# Fitting a nanobody to a PemK-like toxin

The nanobody covers a mixed surface on its target, a PemK-like, MazF-like toxin of a type II toxin-antitoxin system from Alkalibacterium. A helix and neighbouring strands supply a hydrophobic patch, bordered by lysines and exposed backbone.

Target sequence: MHGSKMMNKTISPNDVVGLYVSYLDGTGGKRRPVLILKTYKEELSFFRLTSQYESKSSKIRKQYYPIKHWKEAGLKKPSWIDVGSVLKVNRTHLDSVTKIGALDTDDIDGLAQFIKKIDYHK

Starting nanobody: QVQLVESGGGLVQAGGSLRLSCAASRSVSIIIEVGWYRQAPGKQRELVADIEINGNTDYADSVKGRFTIARDNAKNTAYLQMNSLKPEDTAVYYCNAIQFSGVITELWGQGTQVTVSS

Here is the predicted structure of the unmutated complex.
Amino acid sequence: MHGSKMMNKTISPNDVVGLYVSYLDGTGGKRRPVLILKTYKEELSFFRLTSQYESKSSKIRKQYYPIKHWKEAGLKKPSWIDVGSVLKVNRTHLDSVTKIGALDTDDIDGLAQFIKKIDYHK
Amino acid sequence: QVQLVESGGGLVQAGGSLRLSCAASRSVSIIIEVGWYRQAPGKQRELVADIEINGNTDYADSVKGRFTIARDNAKNTAYLQMNSLKPEDTAVYYCNAIQFSGVITELWGQGTQVTVSS
Repeated sequence: MHGSKMMNKTISPNDVVGLYVSYLDGTGGKRRPVLILKTYKEELSFFRLTSQYESKSSKIRKQYYPIKHWKEAGLKKPSWIDVGSVLKVNRTHLDSVTKIGALDTDDIDGLAQFIKKIDYHK
Repeated sequence: QVQLVESGGGLVQAGGSLRLSCAASRSVSIIIEVGWYRQAPGKQRELVADIEINGNTDYADSVKGRFTIARDNAKNTAYLQMNSLKPEDTAVYYCNAIQFSGVITELWGQGTQVTVSS
């Protein structure tokens, strides 16, 4: 018997996690990587990650932080953090939440400087 | 190193108003989201209102139309305007924030008492 089959039971700020939701018809599901900002009871607050940068308008792309060390963070593709809004989900509505990794300090600092420069007031 | 400092609590008559403030002690940190929570004796802490850095707000159903949350990103300060106060609004009100300072950190204030007399 090898080690337990476990989801990460403790989700903390700075975690890069995968949120998984099965399709209602049972044909598969959707997995989305996110950067955890906060947990409150069963609610997760996060920024969404995406690898689909080029398909967005130039205005939308201004809100996308390019992760420098995405491979070290456990991501399989070049990825961006969408800082346009904080998203929230009740984890009881998800099939699983799995820790992928974490941003390194260079990316945390880069993200902070990126957010500081965004003009949310225009 | 960033501390949250709440102010503006106190005793007020039903139907009255109070304005709570939550300020970060230093301006070097980025505050992504600020929220107000409240806890009455014997009850669990509940979210009252929050506001994101982009200005998006959310409110508990029990306070919609009476409370307004706002923030000043330049000062890292958030405000909760509480109008038409009711005795059931009596609680300790806590400020909560998500900040960047080399790491994402959740901060809580020490709380400020709001008491609404009938």

Numbering runs sequentially along each chain, with no antibody scheme, and every edit is in the nanobody. All structures and effects on binding are computed predictions, not measurements. Each variant is compared with the parent sequence, the best design up to that point.

## 1. Edits in CDR2 and CDR3

Q: What does N54->D/I98->D do to predicted binding?

A: It is far weaker, and the parent sequence stays. N54 hydrogen-bonds to the backbone of target G84 and touches Y120, while I98 rests against target L37 and K38. The variant has no reliable pose. Either new carboxylate may be costly to shield from water, but their effects cannot be separated.

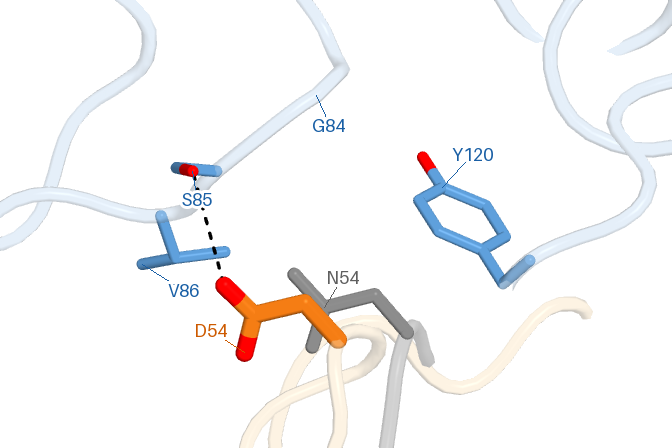
N54->D near target G84, V86 and Y120, with the old side chain gray, the new one orange and target residues blue. Only one of the repeated predictions is pictured each time, with dashes for its possible hydrogen bonds; the text goes by what most predictions agree on, which may be fewer bonds.

## 2. Hydrophobic swaps in CDR1

Q: How does I30->V/I32->F fare?

A: It ranks lower and is dropped. I30 lies against A112 and K116 on the target helix, and I32 meets target F47 and I115. Valine shortens one side chain while phenylalanine enlarges the other. The ring may fit poorly, though the variant's placement is too uncertain to tell.

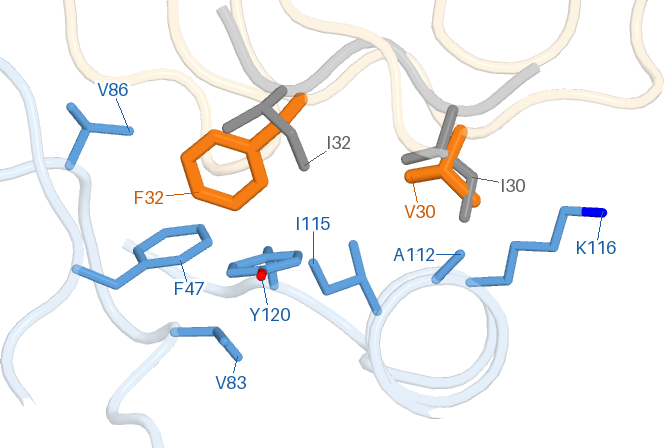
I30->V/I32->F beside target F47, A112, I115 and K116.

## 3. An isomer and a charge in CDR3

Q: Is I98->L/G102->D a better or poorer predicted binder?

A: Poorer, so neither edit is kept. I98 contacts target L37 and K38, and G102 grazes target I108 and D109. No dependable pose emerges. Aspartate might be repelled by target D109 or strain the loop, and leucine's different branching might disturb the packing.

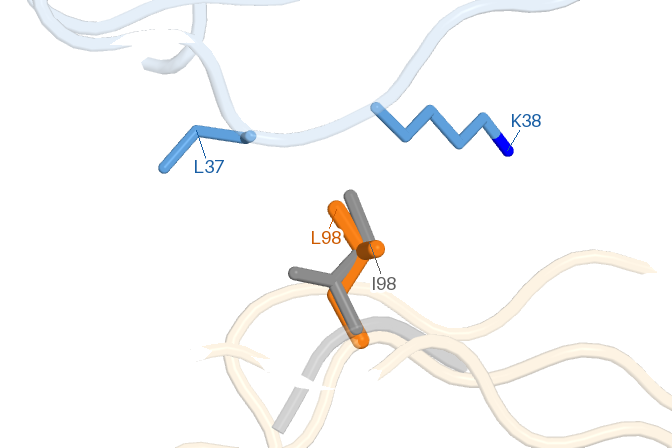
I98->L next to target L37 and K38.

## 4. Leucines for isoleucines

Q: I32->L/I104->L moves only side-chain branch points. What follows?

A: The variant ranks far lower and is discarded. I32 touches target F47 and I115. I104 nestles among target P13, N14, L35, L37 and I108, its backbone hydrogen-bonded to N14. The new contacts are uncertain, but since size and hydrophobicity hardly change, shape probably matters at one or both sites.

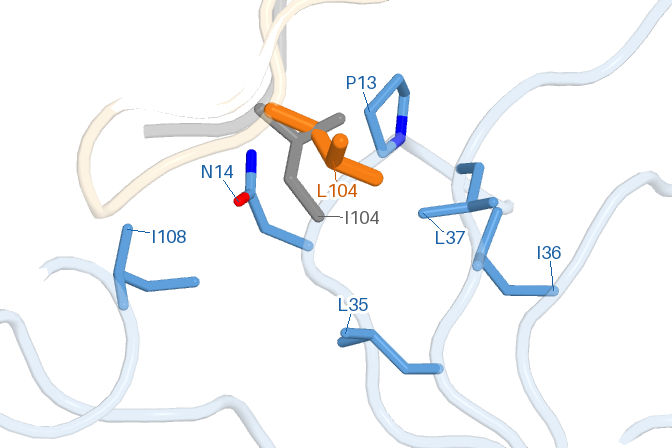
I104->L, with the variant overlaid on the earlier design's pose, among target P13, N14, L35, L37 and I108.

## 5. Methionine in CDR3

Q: What happens with I104->M alone?

A: Predicted binding is weaker, so isoleucine stays. The variant cannot be placed reliably on the target. Methionine is longer and more flexible, and the pocket lined by target L35, L37 and I108 seems to prefer a compact side chain that branches close to the backbone.

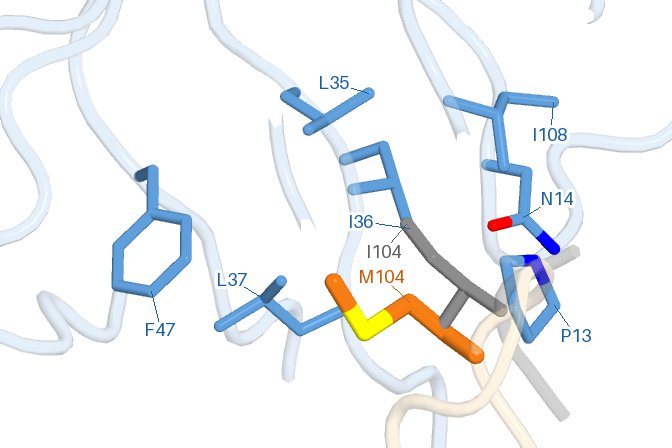
I104->M near target P13, L35, L37 and I108.

## 6. Acidic residues in CDR2

Q: Where does E52->D/D58->N rank?

A: Far higher, and it becomes the parent sequence. D52 preserves glutamate's contact with target V86, including the hydrogen bond to its backbone. N58 brushes target K88, where D58 had no steady contact. Nearby, nanobody N54 gains hydrogen bonds to target K122 and the V83 backbone, and nanobody N56 to target S85, although nanobody I32 loses target I115.

The shorter residue at 52 may let CDR2 settle closer, and removing a charge at 58 may ease repulsion within this acidic loop. Neither edit can be credited alone.

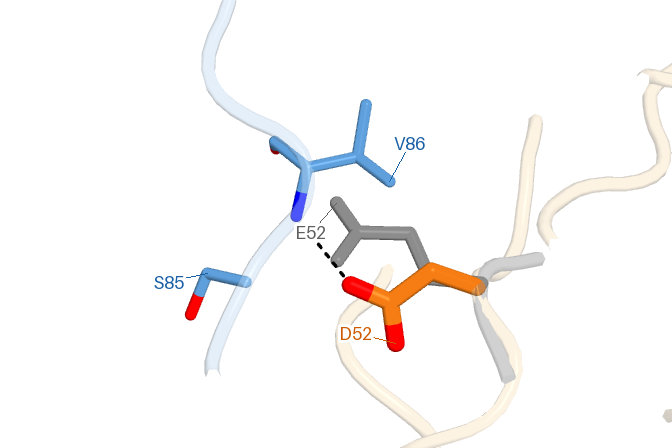
E52->D beside target S85 and V86.

## 7. Nonpolar side chains at polar sites

Q: What is the effect of N54->F/E106->L?

A: Predicted binding is about the same, and the parent sequence stays. F54 exchanges asparagine's hydrogen bonds for packing against target V83, G84 and I118. L106 still touches target K38 but cannot form glutamate's salt bridge. Nanobody I32 regains target I115, while nanobody N56 loses its bond to target S85. Added nonpolar contact may offset the polar losses.

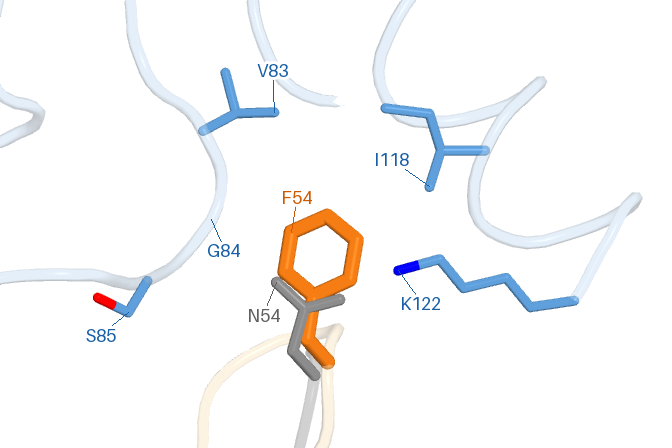
N54->F near target V83, G84, I118 and K122.

## 8. Neighbours in CDR3

Q: How does V103->I/I104->L compare with the parent sequence?

A: It is a far poorer predicted binder and is set aside. V103 only skims target N14 and I108, whereas I104 sits against target N14, L35 and L37. The variant lacks a trustworthy pose. Earlier results make leucine at 104 the likelier cause, though the added bulk at 103 may contribute.

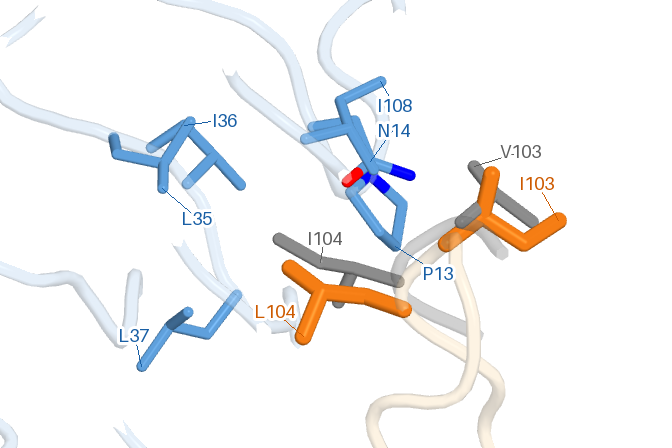
V103->I/I104->L beside target N14, L35, L37 and I108.

## 9. Amide to acid in CDR2

Q: What does N54->D do by itself?

A: Predicted binding is far weaker, so asparagine remains. N54 hydrogen-bonds to target K122 and the backbone of V83 and G84, and no convincing pose is found with aspartate. The variant with phenylalanine managed without those bonds, so the likelier problem is a negative charge placed near backbone carbonyls.

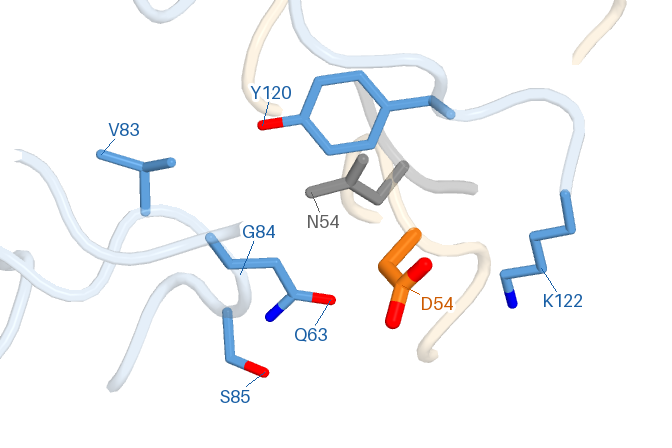
N54->D near target V83, G84, S85 and K122.

## 10. Acid to amide in CDR3

Q: How does E106->N change the ranking?

A: The variant ranks higher and becomes the parent sequence. E106 forms a salt bridge with target K38. N106 gives that up, still lies against the lysine, and hydrogen-bonds to the backbone of target L37. Elsewhere, nanobody N54 loses its bond to target K122. A shorter polar side chain may fit this strand more comfortably.

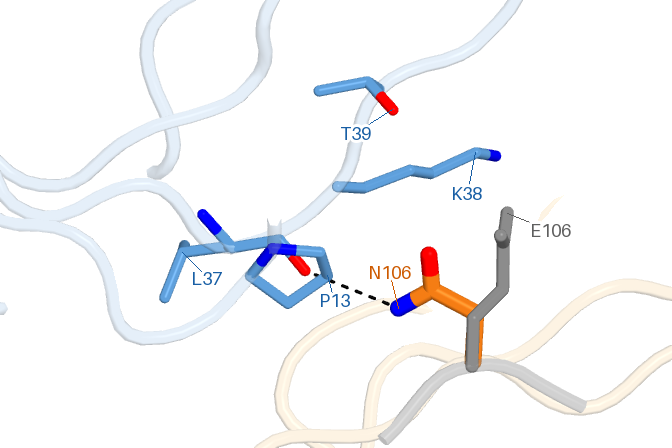
E106->N alongside target L37, K38 and T39.

## 11. A ring and an amide

Q: What comes of I32->F/D52->N?

A: A poorer predicted binder, which is not kept. I32 contacts target L37 and F47, whereas F32 leaves L37 and meets target F47, V86 and I115. N52 loses aspartate's hydrogen bond to the target V86 backbone, and nanobody N56 loses its bond to target S85. A loosened CDR2 may outweigh gains elsewhere, such as a salt bridge from nanobody E33 to target K38, but either edit could be responsible.

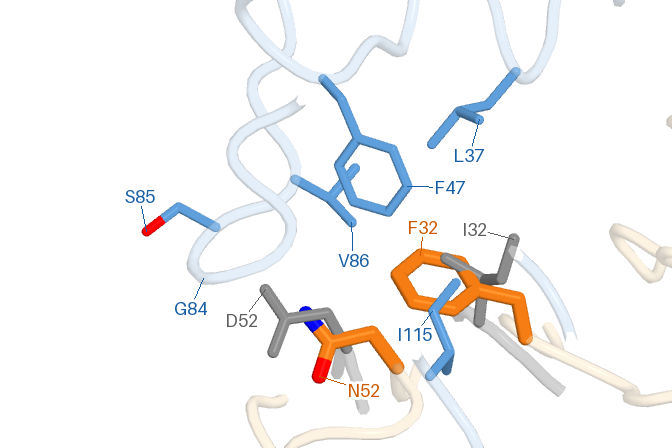
I32->F/D52->N near target L37, F47, V86 and I115.

## 12. Resizing residues in CDR1 and CDR2

Q: Does I30->V/I53->F alter predicted binding?

A: It is stronger, and both edits enter the parent sequence. V30 keeps target I115 and K116 but lets go of A112. I53 touches target D119 and bonds through its backbone to target K122. F53 loses that bond but spreads across target V83, I115, I118 and D119, and nanobody I32 regains target I115. The ring plausibly fills hydrophobic space beside the helix, though it is not tested apart from V30.

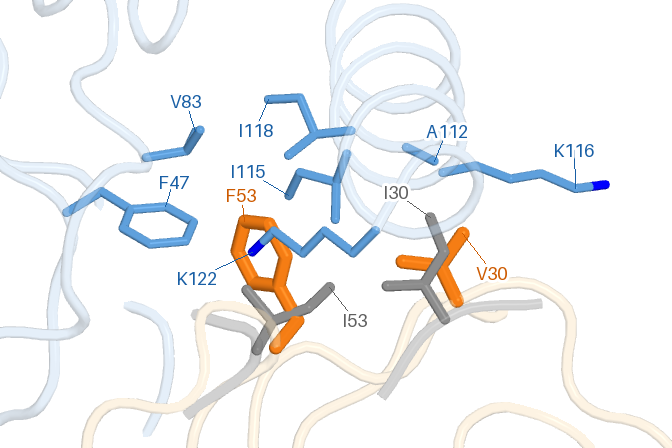
I30->V/I53->F against target V83, I115, K116 and I118.

## 13. Serine in CDR3

Q: What happens when F100->S removes a ring?

A: The ranking is essentially unchanged, and F100 stays. Phenylalanine covers target I108, L111, A112 and I115, while serine only just reaches I108 and A112. The contacts do not explain why losing so much packing costs so little.

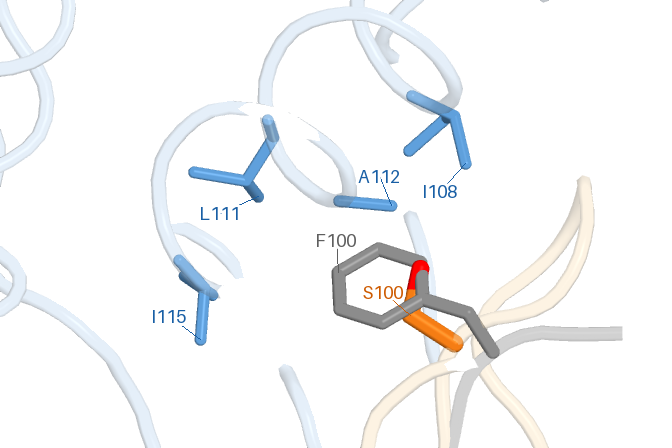
F100->S facing target I108, L111, A112 and I115.

## 14. Replacing asparagines

Q: Where does N54->D/N106->M land?

A: It ranks far lower, leaving the parent sequence in place. D54 forms a salt bridge with target K122 but loses the hydrogen bonds to the target V83 and G84 backbone. M106 keeps target K38 and loses the bond to L37. Nanobody N56 also parts from target S85. Given variant 9, aspartate at 54 probably accounts for much of the drop, despite its pairing with lysine.

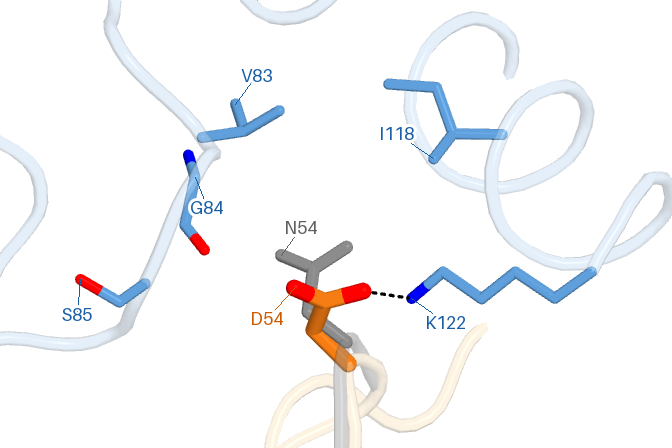
N54->D beside target V83, G84 and K122.

## 15. Amide to acid in CDR3

Q: How does N106->D fare?

A: It is a comparable predicted binder, and N106 is retained. D106 stays against target K38 without the hydrogen bond to the L37 backbone. This suggests that the gain in variant 10 owes more to shortening the side chain than to that bond or to removing the charge.

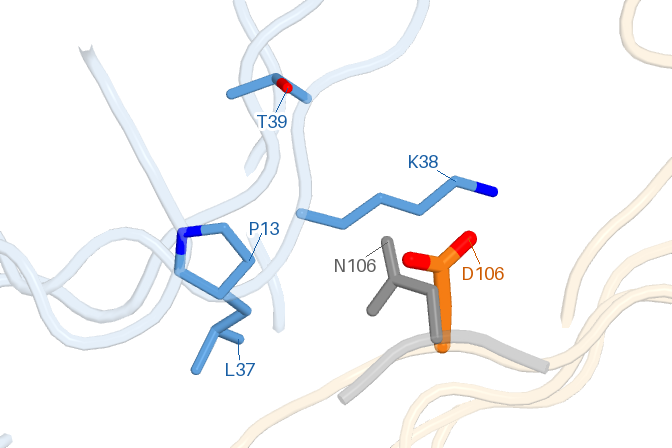
N106->D next to target L37, K38 and T39.

## 16. Smaller hydrophobic side chains

Q: What does I32->V/F53->L do?

A: Predicted binding is weaker, and the edits are dropped. V32 keeps target F47 and I115 but no longer reaches L37. L53 merely brushes target V83 and I115, giving up the ring's contacts with target I118 and D119. Nanobody N56 also loses its bond to target S85. Together, the smaller residues probably underfill the hydrophobic patch.

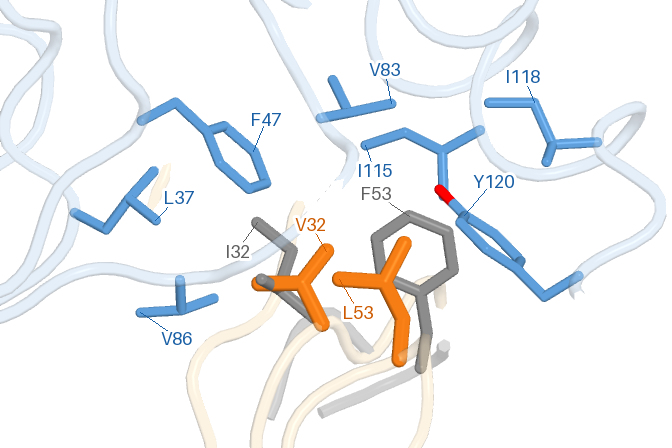
I32->V/F53->L among target L37, F47, V83, I115 and I118.

## 17. Charges for rings

Q: What is predicted for F53->D/F100->R?

A: It is a far poorer predicted binder and is not adopted. Both rings lie along the target helix, sharing target I115, and the charged variant has no credible pose. This largely nonpolar surface probably cannot compensate buried charges. Serine's tolerance at 100 points toward D53, but a bulky, charged arginine could also hurt.

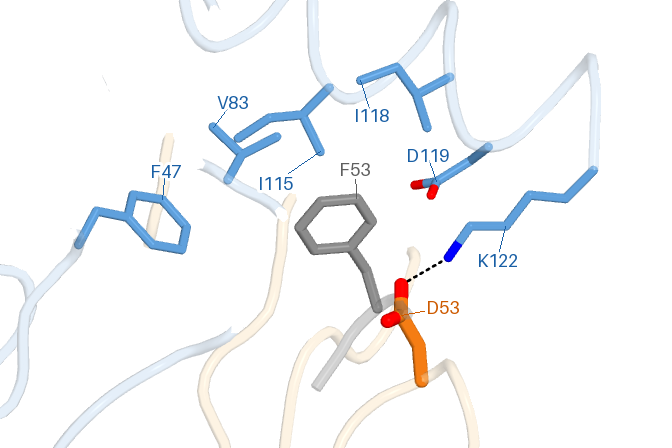
F53->D near target V83, I115, I118 and D119.

## The resulting design and what the target wants

The best design is variant 12, which carries I30->V/E52->D/I53->F/D58->N/E106->N. It ranks far higher than the starting nanobody, and its interface is predicted with confidence.

Final nanobody: QVQLVESGGGLVQAGGSLRLSCAASRSVSVIIEVGWYRQAPGKQRELVADIDFNGNTNYADSVKGRFTIARDNAKNTAYLQMNSLKPEDTAVYYCNAIQFSGVITNLWGQGTQVTVSS

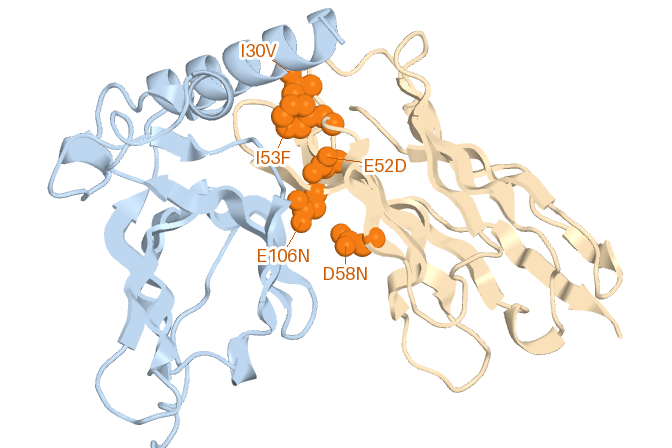
The whole final complex, with the target pale blue, the nanobody pale orange and side chains that differ from the start as orange spheres.

The predictions favor carefully shaped hydrophobic side chains over the target's helix and adjoining strands. These are isoleucine at nanobody 104 against target L35 and L37, isoleucine at 32 against target F47, and phenylalanine at 53, introduced with valine at 30, against target I115 and I118. Nanobody I98 covers target L37 and K38, while the ring at 100 appears dispensable.

Around that patch, they favor short polar residues. Nanobody D52, N54 and N56 hydrogen-bond along target V83 to V86, with N58 accompanying them, and asparagine or aspartate suits position 106. Other modelled contacts are untested by edits, including salt bridges from nanobody E33 and D50 to target K88, and framework Y37 and R45 against target K38, Y40 and K41.

The clearest things to avoid are aspartate at nanobody 54 and methionine at 104. Variants with leucine at 104, replacements at 32 or 98, or charges at 53 and 100 also rank lower, though always as paired edits. On this surface, the predictions reward side-chain shape and fit against the backbone more consistently than placing an acid beside each lysine.